# Designing a minibinder for a DinB-like protein

The target is a DinB-like domain-containing protein from Flavobacteriales.

Target sequence: MRNQKLKQLEDIRIQLFKELDNLSKEKLNASLDGDWSINQILYHTWVAESSSIKYIQTKTKYPEYLVNVSPIAYLKPKILELLLAFGLKFKAPKIVSQFPEKIDLQKLDEQWKNSRKSFDQLIVELKEKKLDKKAILRHPLLGRINLTLALDFFDFHFKHHQKAINRLKK

Starting binder: QERDENLTPSERLARRLATLAMDMKRDGEDPEVVNDVVDVIFFLLASSPNPTVESLIEEVAAFAASSGNSEDARRVAEKVKEALRQ

This is the structural model for those sequences.
Amino acid sequence: MRNQKLKQLEDIRIQLFKELDNLSKEKLNASLDGDWSINQILYHTWVAESSSIKYIQTKTKYPEYLVNVSPIAYLKPKILELLLAFGLKFKAPKIVSQFPEKIDLQKLDEQWKNSRKSFDQLIVELKEKKLDKKAILRHPLLGRINLTLALDFFDFHFKHHQKAINRLKK
Amino acid sequence: QERDENLTPSERLARRLATLAMDMKRDGEDPEVVNDVVDVIFFLLASSPNPTVESLIEEVAAFAASSGNSEDARRVAEKVKEALRQ
Repeated sequence: MRNQKLKQLEDIRIQLFKELDNLSKEKLNASLDGDWSINQILYHTWVAESSSIKYIQTKTKYPEYLVNVSPIAYLKPKILELLLAFGLKFKAPKIVSQFPEKIDLQKLDEQWKNSRKSFDQLIVELKEKKLDKKAILRHPLLGRINLTLALDFFDFHFKHHQKAINRLKK
Repeated sequence: QERDENLTPSERLARRLATLAMDMKRDGEDPEVVNDVVDVIFFLLASSPNPTVESLIEEVAAFAASSGNSEDARRVAEKVKEALRQ
């Protein structure tokens, strides 16, 4: 991987999957009080990343359609992080809250590895085309964000769910 | 750019909508409003492998009906919905 932030995030994902190899299928699929299981949290996190990558791929084929990012976009992630630290919960959109009947962890590992490789290649292309500063992603809470802010969100979102997984695997 | 034969139906729709968006901006519509409406469809195309035209129209209509959207957003949404019906 050529992008250092994405490489560090992938190293964290690889390490997490190694730790999860030691857990039984029952533990990985266990749900408490209607909350998501470890497998469901992983699947949700991957779907959110992969759909965002596909969105970026589609929109950046049309550079003239893209708009600039507002300076306020740099403040919104801090506000969201603060709200989550105070225990506020935000309902995920329905499309990233749907789960297959069975989640195969080995298949998900390979799918996630591949989507992150694709994103690394896309990042190179966006920088070469000078599109990395444009509003390439629209997040329901964060609004219009550029590549740097999208990478920051991927990092934050993965680590947010990693904390939940770490609680559940104990 | 890419030939139609190399594009999936969703990719062809995305190209049509990007072109429509640029035309609306050229014709004087607010670029932020145009992108707000058209981004609903880009989100659905990225999030769903096979969205129906009806589902796309429904989501655009729901966005336009939201409190806080301007008259401009409703006008742009009608143009987008009409394009989806063709």

Every structure here is a computed model, and every statement about binding is a prediction from that model, not a measurement.

## Trial 1: Phe42Ile

Q: With the starting binder as the template, what does Phe42Ile do in helix 2?

A: Predicted binding is much weaker. Phe42 lies against the target's Tyr55, Thr58, Lys59 and Tyr65, whereas the variant cannot be placed reliably. A short, beta-branched side chain may fit this patch poorly.

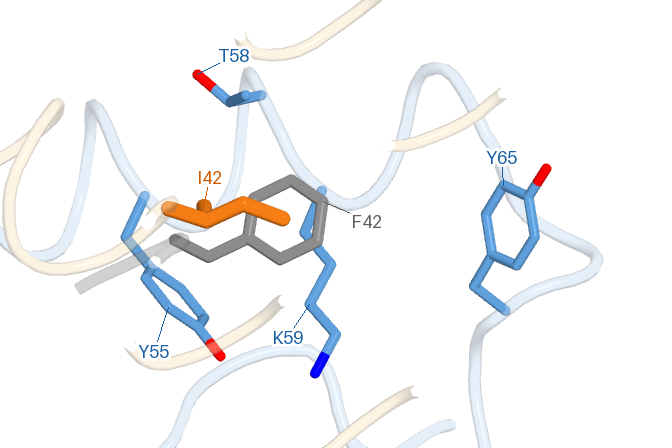
Phe42Ile beside Tyr55, Thr58, Lys59 and Tyr65, with the old side chain gray, the new one orange and target residues blue. Only one of the repeated predictions is pictured each time, with dashes for its possible hydrogen bonds; the text counts only contacts that most of the models share.

## Trial 2: Val38Ile

Q: How does Val38Ile, a helical turn away, fare?

A: It comes out behind in the prediction. Val38 rests against the target's Tyr65. Isoleucine's extra carbon might crowd that ring, but the variant's placement is too uncertain to tell.

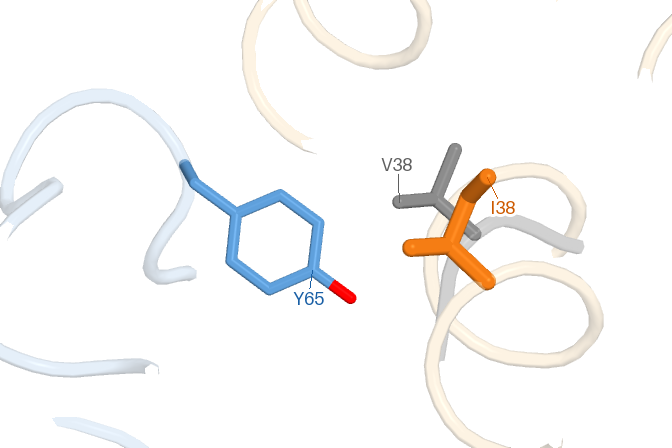
Val38Ile next to the target's Tyr65.

## Trial 3: Glu32Tyr

Q: What happens when Glu32Tyr replaces a charge with a ring in helix 2?

A: The modelled interaction gets much stronger. Glu32 forms a salt bridge with the target's Arg144. Tyrosine gives that up, keeps the backbone hydrogen bond, and settles against both Arg144 and Val67. The added packing apparently outweighs the lost charge pairing, even though the binder's Asp39 also loses its bridge to Arg144. This variant becomes the template.

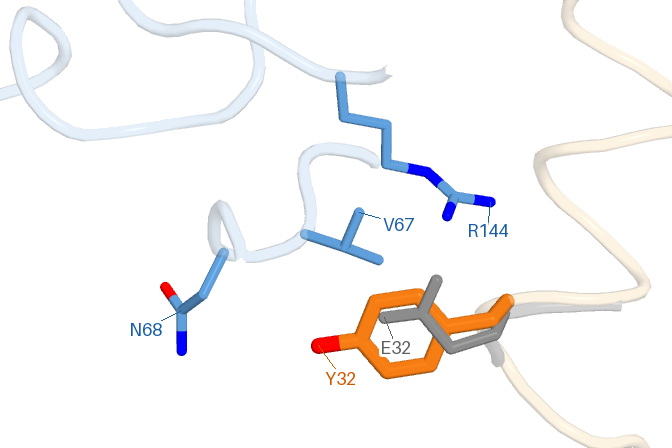
Glu32Tyr with the target's Val67, Asn68 and Arg144.

## Trial 4: Ala18Leu and Phe42Arg

Q: What comes of pairing Ala18Leu in helix 1 with Phe42Arg?

A: The pair ranks far worse. In the template, Ala18 meets the target's Tyr62 and Phe42 covers the patch around Tyr55, but the variant has no dependable binding position. Leucine could crowd Tyr62, and arginine could be repelled by the target's Lys59; their effects cannot be separated.

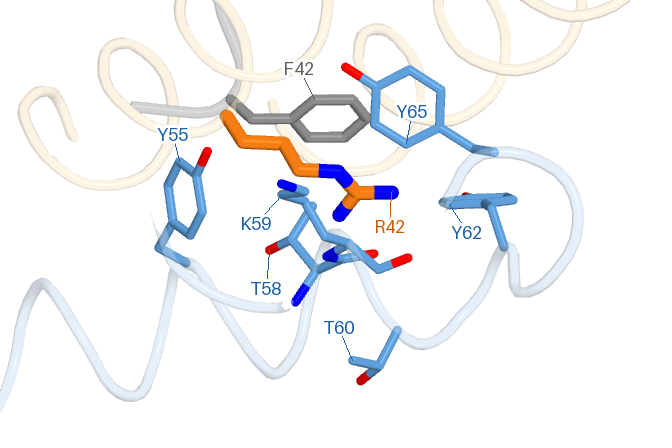
Phe42Arg, overlaid on the template's pose, with the target's Tyr55, Thr58, Lys59, Thr60, Tyr62 and Tyr65.

## Trial 5: Asn35Tyr

Q: How does Asn35Tyr play out in helix 2?

A: It is predicted to be deleterious. Asn35 touches the target's Tyr65 and hydrogen-bonds to its backbone. Tyrosine reaches further, contacting Leu66, Val67, Arg138 and Arg144 and bonding to Lys59 and the Ala135 backbone. However, the original bond disappears, as do those from the binder's Lys25 and Asp39 to Tyr65. The ring may gain its contacts by disturbing its neighbours.

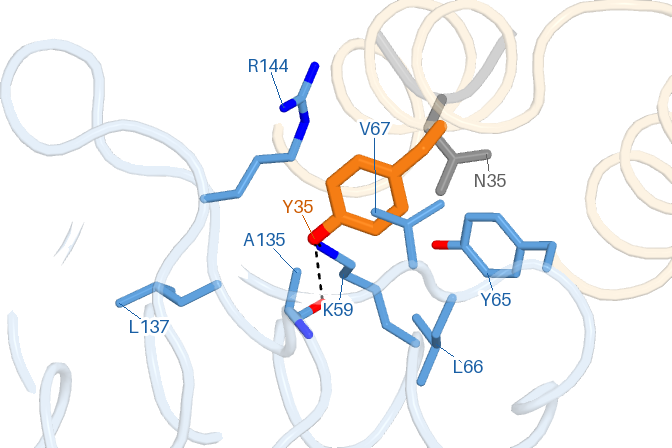
Asn35Tyr among the target's Lys59, Tyr65, Leu66, Val67, Ala135, Leu137 and Arg144.

## Trial 6: Arg15Gln

Q: What is the effect of Arg15Gln in helix 1?

A: Predicted binding is weaker. Both side chains lie against the target's Tyr62, and the backbone hydrogen bond survives, so the contacts do not explain the drop. Arginine's positive charge may interact favorably with the aromatic ring.

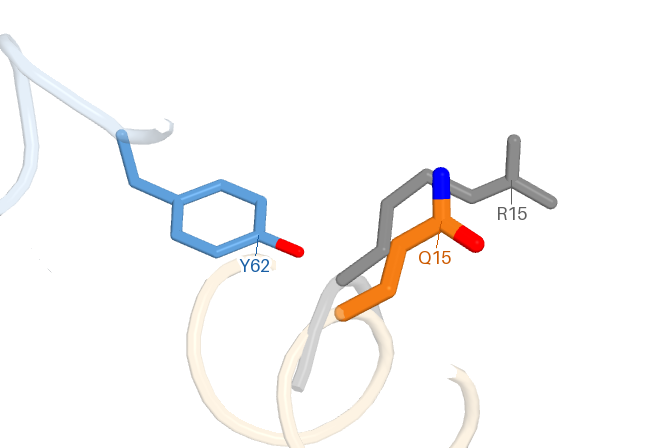
Arg15Gln beside the target's Tyr62.

## Trial 7: Ala18Ile and Asp39Asn

Q: How do Ala18Ile and Asp39Asn perform together?

A: They come out far behind in the prediction, with no trustworthy placement on the target. The template's Asp39 hydrogen-bonds to the target's Tyr55 and Tyr65 and pairs with Lys59, a salt bridge that neutral asparagine cannot make. Isoleucine also adds bulk near Tyr62, so either substitution could be responsible.

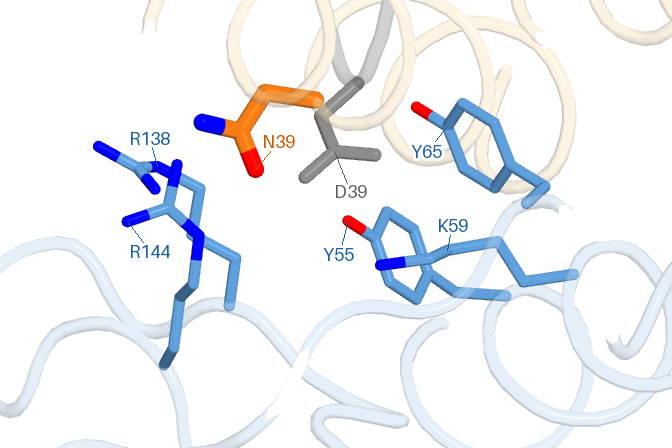
Asp39Asn, overlaid on the template's pose, with the target's Tyr55, Lys59, Tyr65, Arg138 and Arg144.

## Trial 8: Arg15Met

Q: What about Arg15Met, with its long, nonpolar side chain?

A: The modelled interaction gets weaker. Methionine still leans on the target's Tyr62, but the backbone hydrogen bond is lost. Since glutamine keeps that bond and also falls behind, the missing charge is the more plausible shared cause.

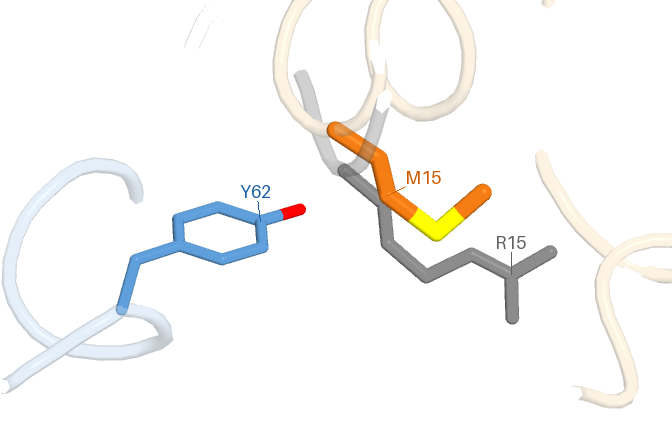
Arg15Met against the target's Tyr62.

## Trial 9: Phe42Leu

Q: Where does Phe42Leu leave the design?

A: It ranks about the same, and the template stays. Leucine holds on to the target's Lys59 and Tyr65 but loses Tyr55 and Thr58, while the binder's Lys25 and Asn35 switch hydrogen-bond partners. A ring therefore seems dispensable here, and the contrast with isoleucine suggests that branching position matters.

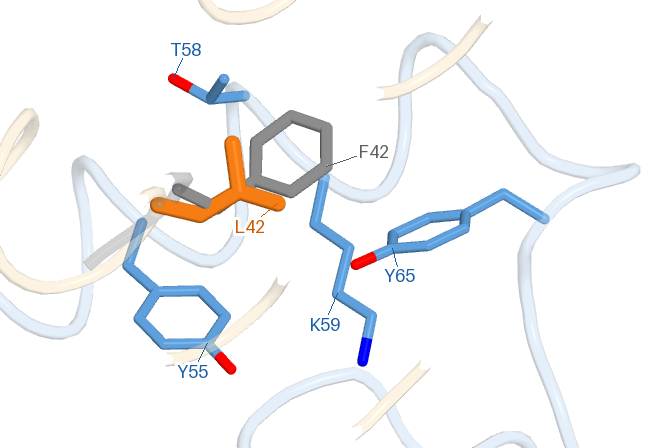
Phe42Leu with the target's Tyr55, Thr58, Lys59 and Tyr65.

## Trial 10: Asp36Glu

Q: What follows when Asp36Glu lengthens an acid in helix 2?

A: The substitution is predicted to be strongly deleterious. Glutamate preserves the salt bridges to the target's Arg138 and Arg144 and adds packing with Arg138, while the binder's Asp39 regains its bridge to Arg144. Nothing in these contacts accounts for the loss, though the shorter acid may fit with less strain.

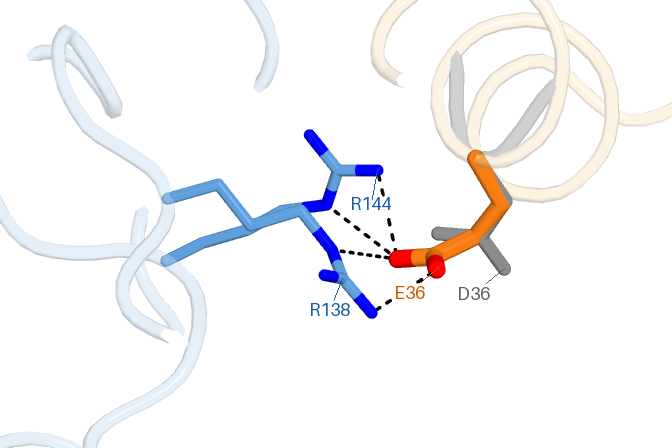
Asp36Glu facing the target's Arg138 and Arg144.

## Trial 11: Ala46Leu

Q: How does Ala46Leu affect the far end of helix 2?

A: It ranks far worse. Ala46 nestles against the target's Lys54 and Tyr55. Leucine additionally reaches Thr58, but the binder's Phe42 loses touch with Tyr55, suggesting that the extra bulk disrupts a close fit.

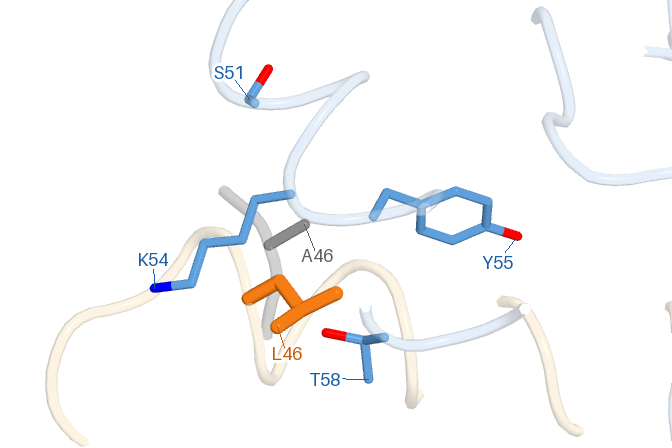
Ala46Leu near the target's Ser51, Lys54, Tyr55 and Thr58.

## Trial 12: Ala14Trp

Q: What does Ala14Trp bring to helix 1?

A: Predicted binding is weaker. Alanine only grazes the target's Thr58 and Tyr62. Tryptophan makes firmer contact with Thr58, but the hydrogen bond from the binder's Asp39 to Tyr55 vanishes, perhaps because the large ring shifts the binder.

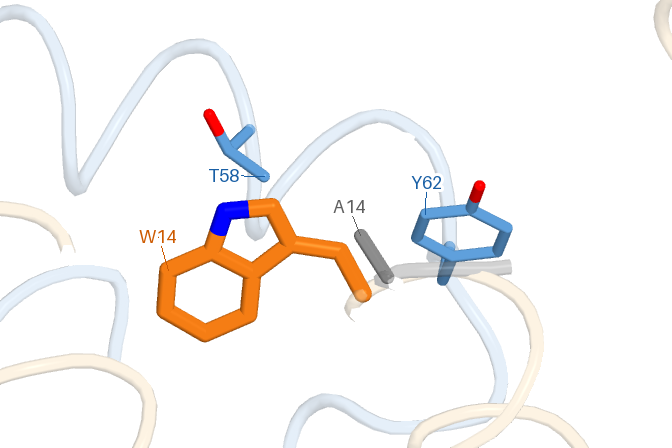
Ala14Trp by the target's Thr58 and Tyr62.

## Trial 13: Tyr32Glu and Ser47Ala

Q: What results from combining Tyr32Glu with Ser47Ala in helix 2?

A: The modelled interaction gets much weaker. Glutamate restores the salt bridge with the target's Arg144 but abandons Val67, while alanine, like serine, touches Ile95. Trial 3 points to the loss of tyrosine as the likely cause, although Ser47Ala is not tested alone.

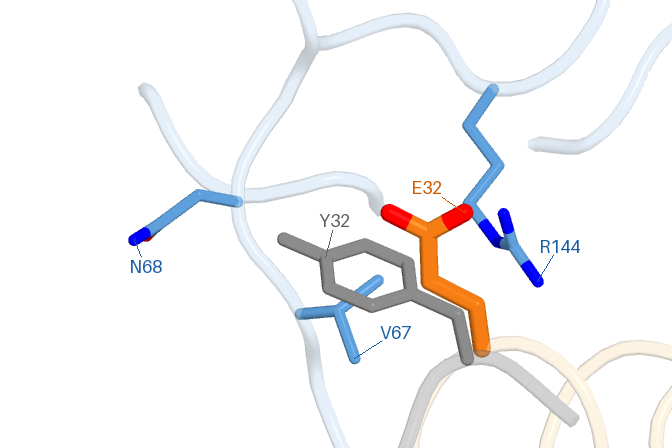
Tyr32Glu with the target's Val67, Asn68 and Arg144.

## Trial 14: Lys25Glu

Q: What does the charge reversal Lys25Glu do in helix 1?

A: It is predicted to be roughly neutral and is not kept. Lysine hydrogen-bonds to the backbone of the target's Tyr65, a residue that glutamate merely brushes. The binder's Ala18 picks up contact with Tyr65, and Asn35 trades Tyr65 for Lys59 and Val67, which may compensate.

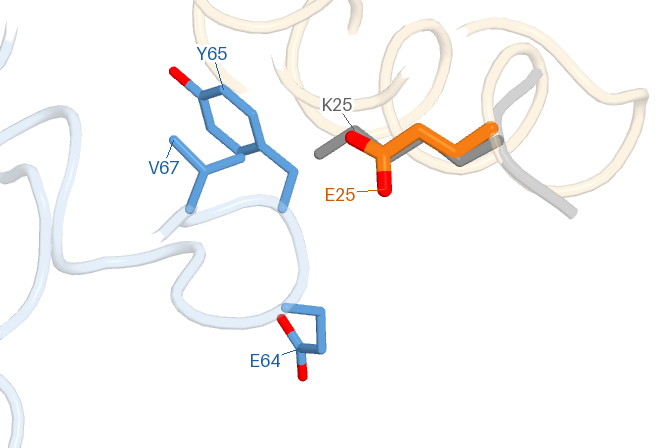
Lys25Glu near the target's Glu64, Tyr65 and Val67.

## Trial 15: Arg75Glu

Q: And Arg75Glu, a charge reversal in helix 4?

A: It comes out far behind in the prediction. Neither side chain makes lasting contact with the target. Elsewhere, the binder's Asp39 loses its backbone hydrogen bond with Tyr65 and Asn35 gains contact with Val67. These shifts offer no clear explanation; an effect on the binder's own fold is possible.

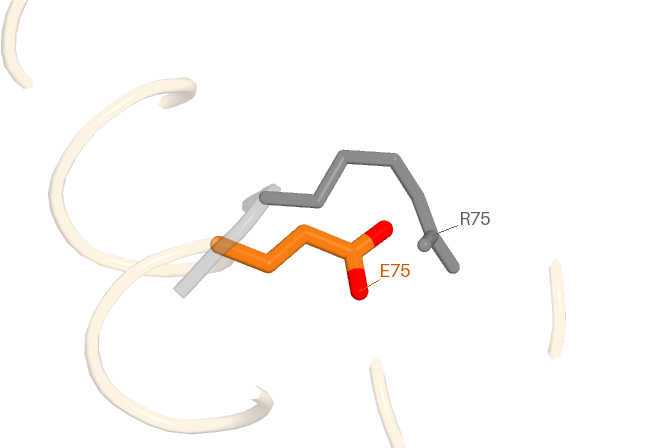
Arg75Glu, with the template overlaid on the variant's pose and no target residue close enough to draw.

## Trial 16: Ser10Asp and Leu44Phe

Q: How do Ser10Asp in helix 1 and Leu44Phe in helix 2 fare together?

A: The pair comes out ahead in the prediction and is carried into the template. Position 10 stays out of regular contact with the target either way. Phe44, unlike leucine, reaches the target's Ile95. That nonpolar contact is a plausible benefit, but neither substitution is tested separately.

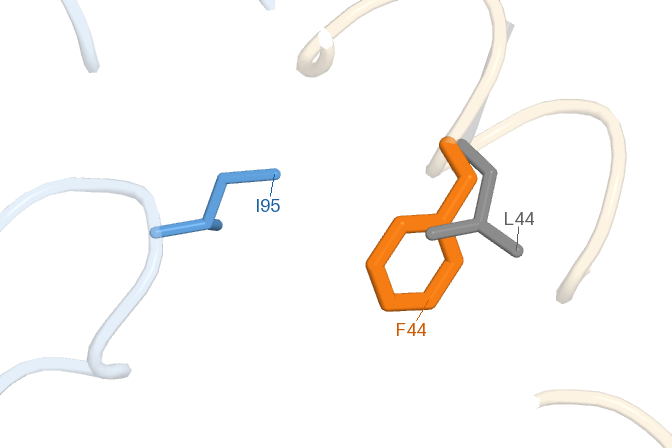
Leu44Phe alongside the target's Ile95.

## Trial 17: Lys25Trp

Q: What happens with Lys25Trp on this template?

A: Predicted binding is much weaker. Tryptophan loses lysine's bond to the target's Tyr65 backbone and only skims Glu64, while the binder's Asp39 loses its backbone bond with Tyr65. Glutamate is tolerated without lysine's bond, so the ring's bulk or hydrophobicity is the likelier problem.

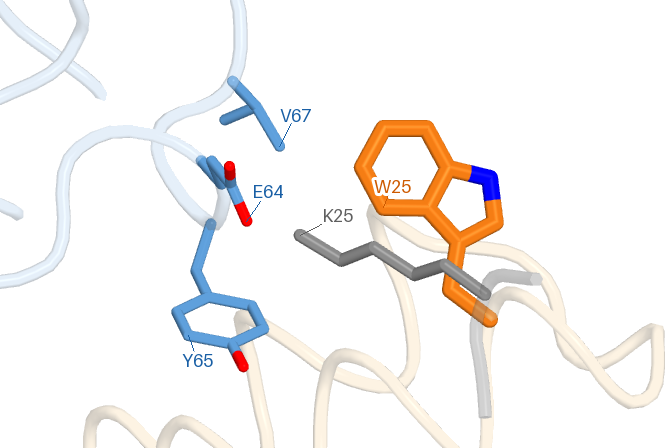
Lys25Trp near the target's Glu64, Tyr65 and Val67.

## The final design

The best design comes from trial 16 and carries Ser10Asp, Glu32Tyr and Leu44Phe. It ranks far better than the starting binder, with a confidently predicted interface.

Final binder: QERDENLTPDERLARRLATLAMDMKRDGEDPYVVNDVVDVIFFFLASSPNPTVESLIEEVAAFAASSGNSEDARRVAEKVKEALRQ

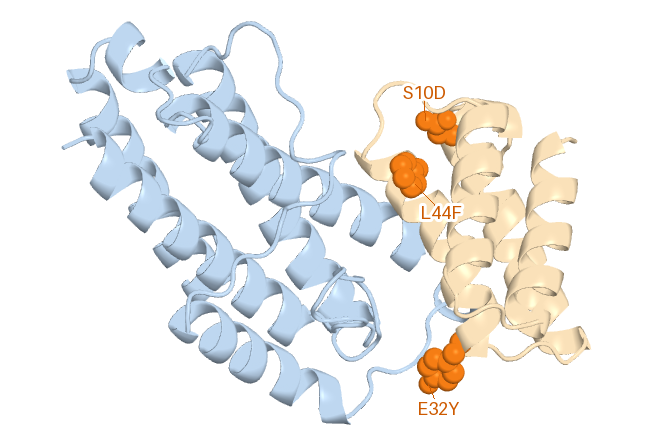
The final complex, with the target pale blue, the binder pale orange and side chains that differ from the start as orange spheres.

## What this target wants

Helix 2 carries most of the modelled interface. The predictions favor tyrosine at binder position 32, against the target's Val67 and Arg144, and phenylalanine or leucine at 42, against Lys59 and Tyr65. They prefer aspartate to glutamate at 36, facing Arg138 and Arg144, and arginine at 15 in helix 1, beside Tyr62. Asp39 near Lys59, Ala18 near Tyr62 and Phe44 (with Asp10) near Ile95 also look worth keeping, though the evidence comes from paired substitutions.

The predictions disfavor enlarging the binder's Ala14, Asn35, Val38 or Ala46, as well as isoleucine at 42, tryptophan at 25 and glutamate at 75. Extra contacts alone are a poor guide, since several larger side chains touch more of the target yet rank worse.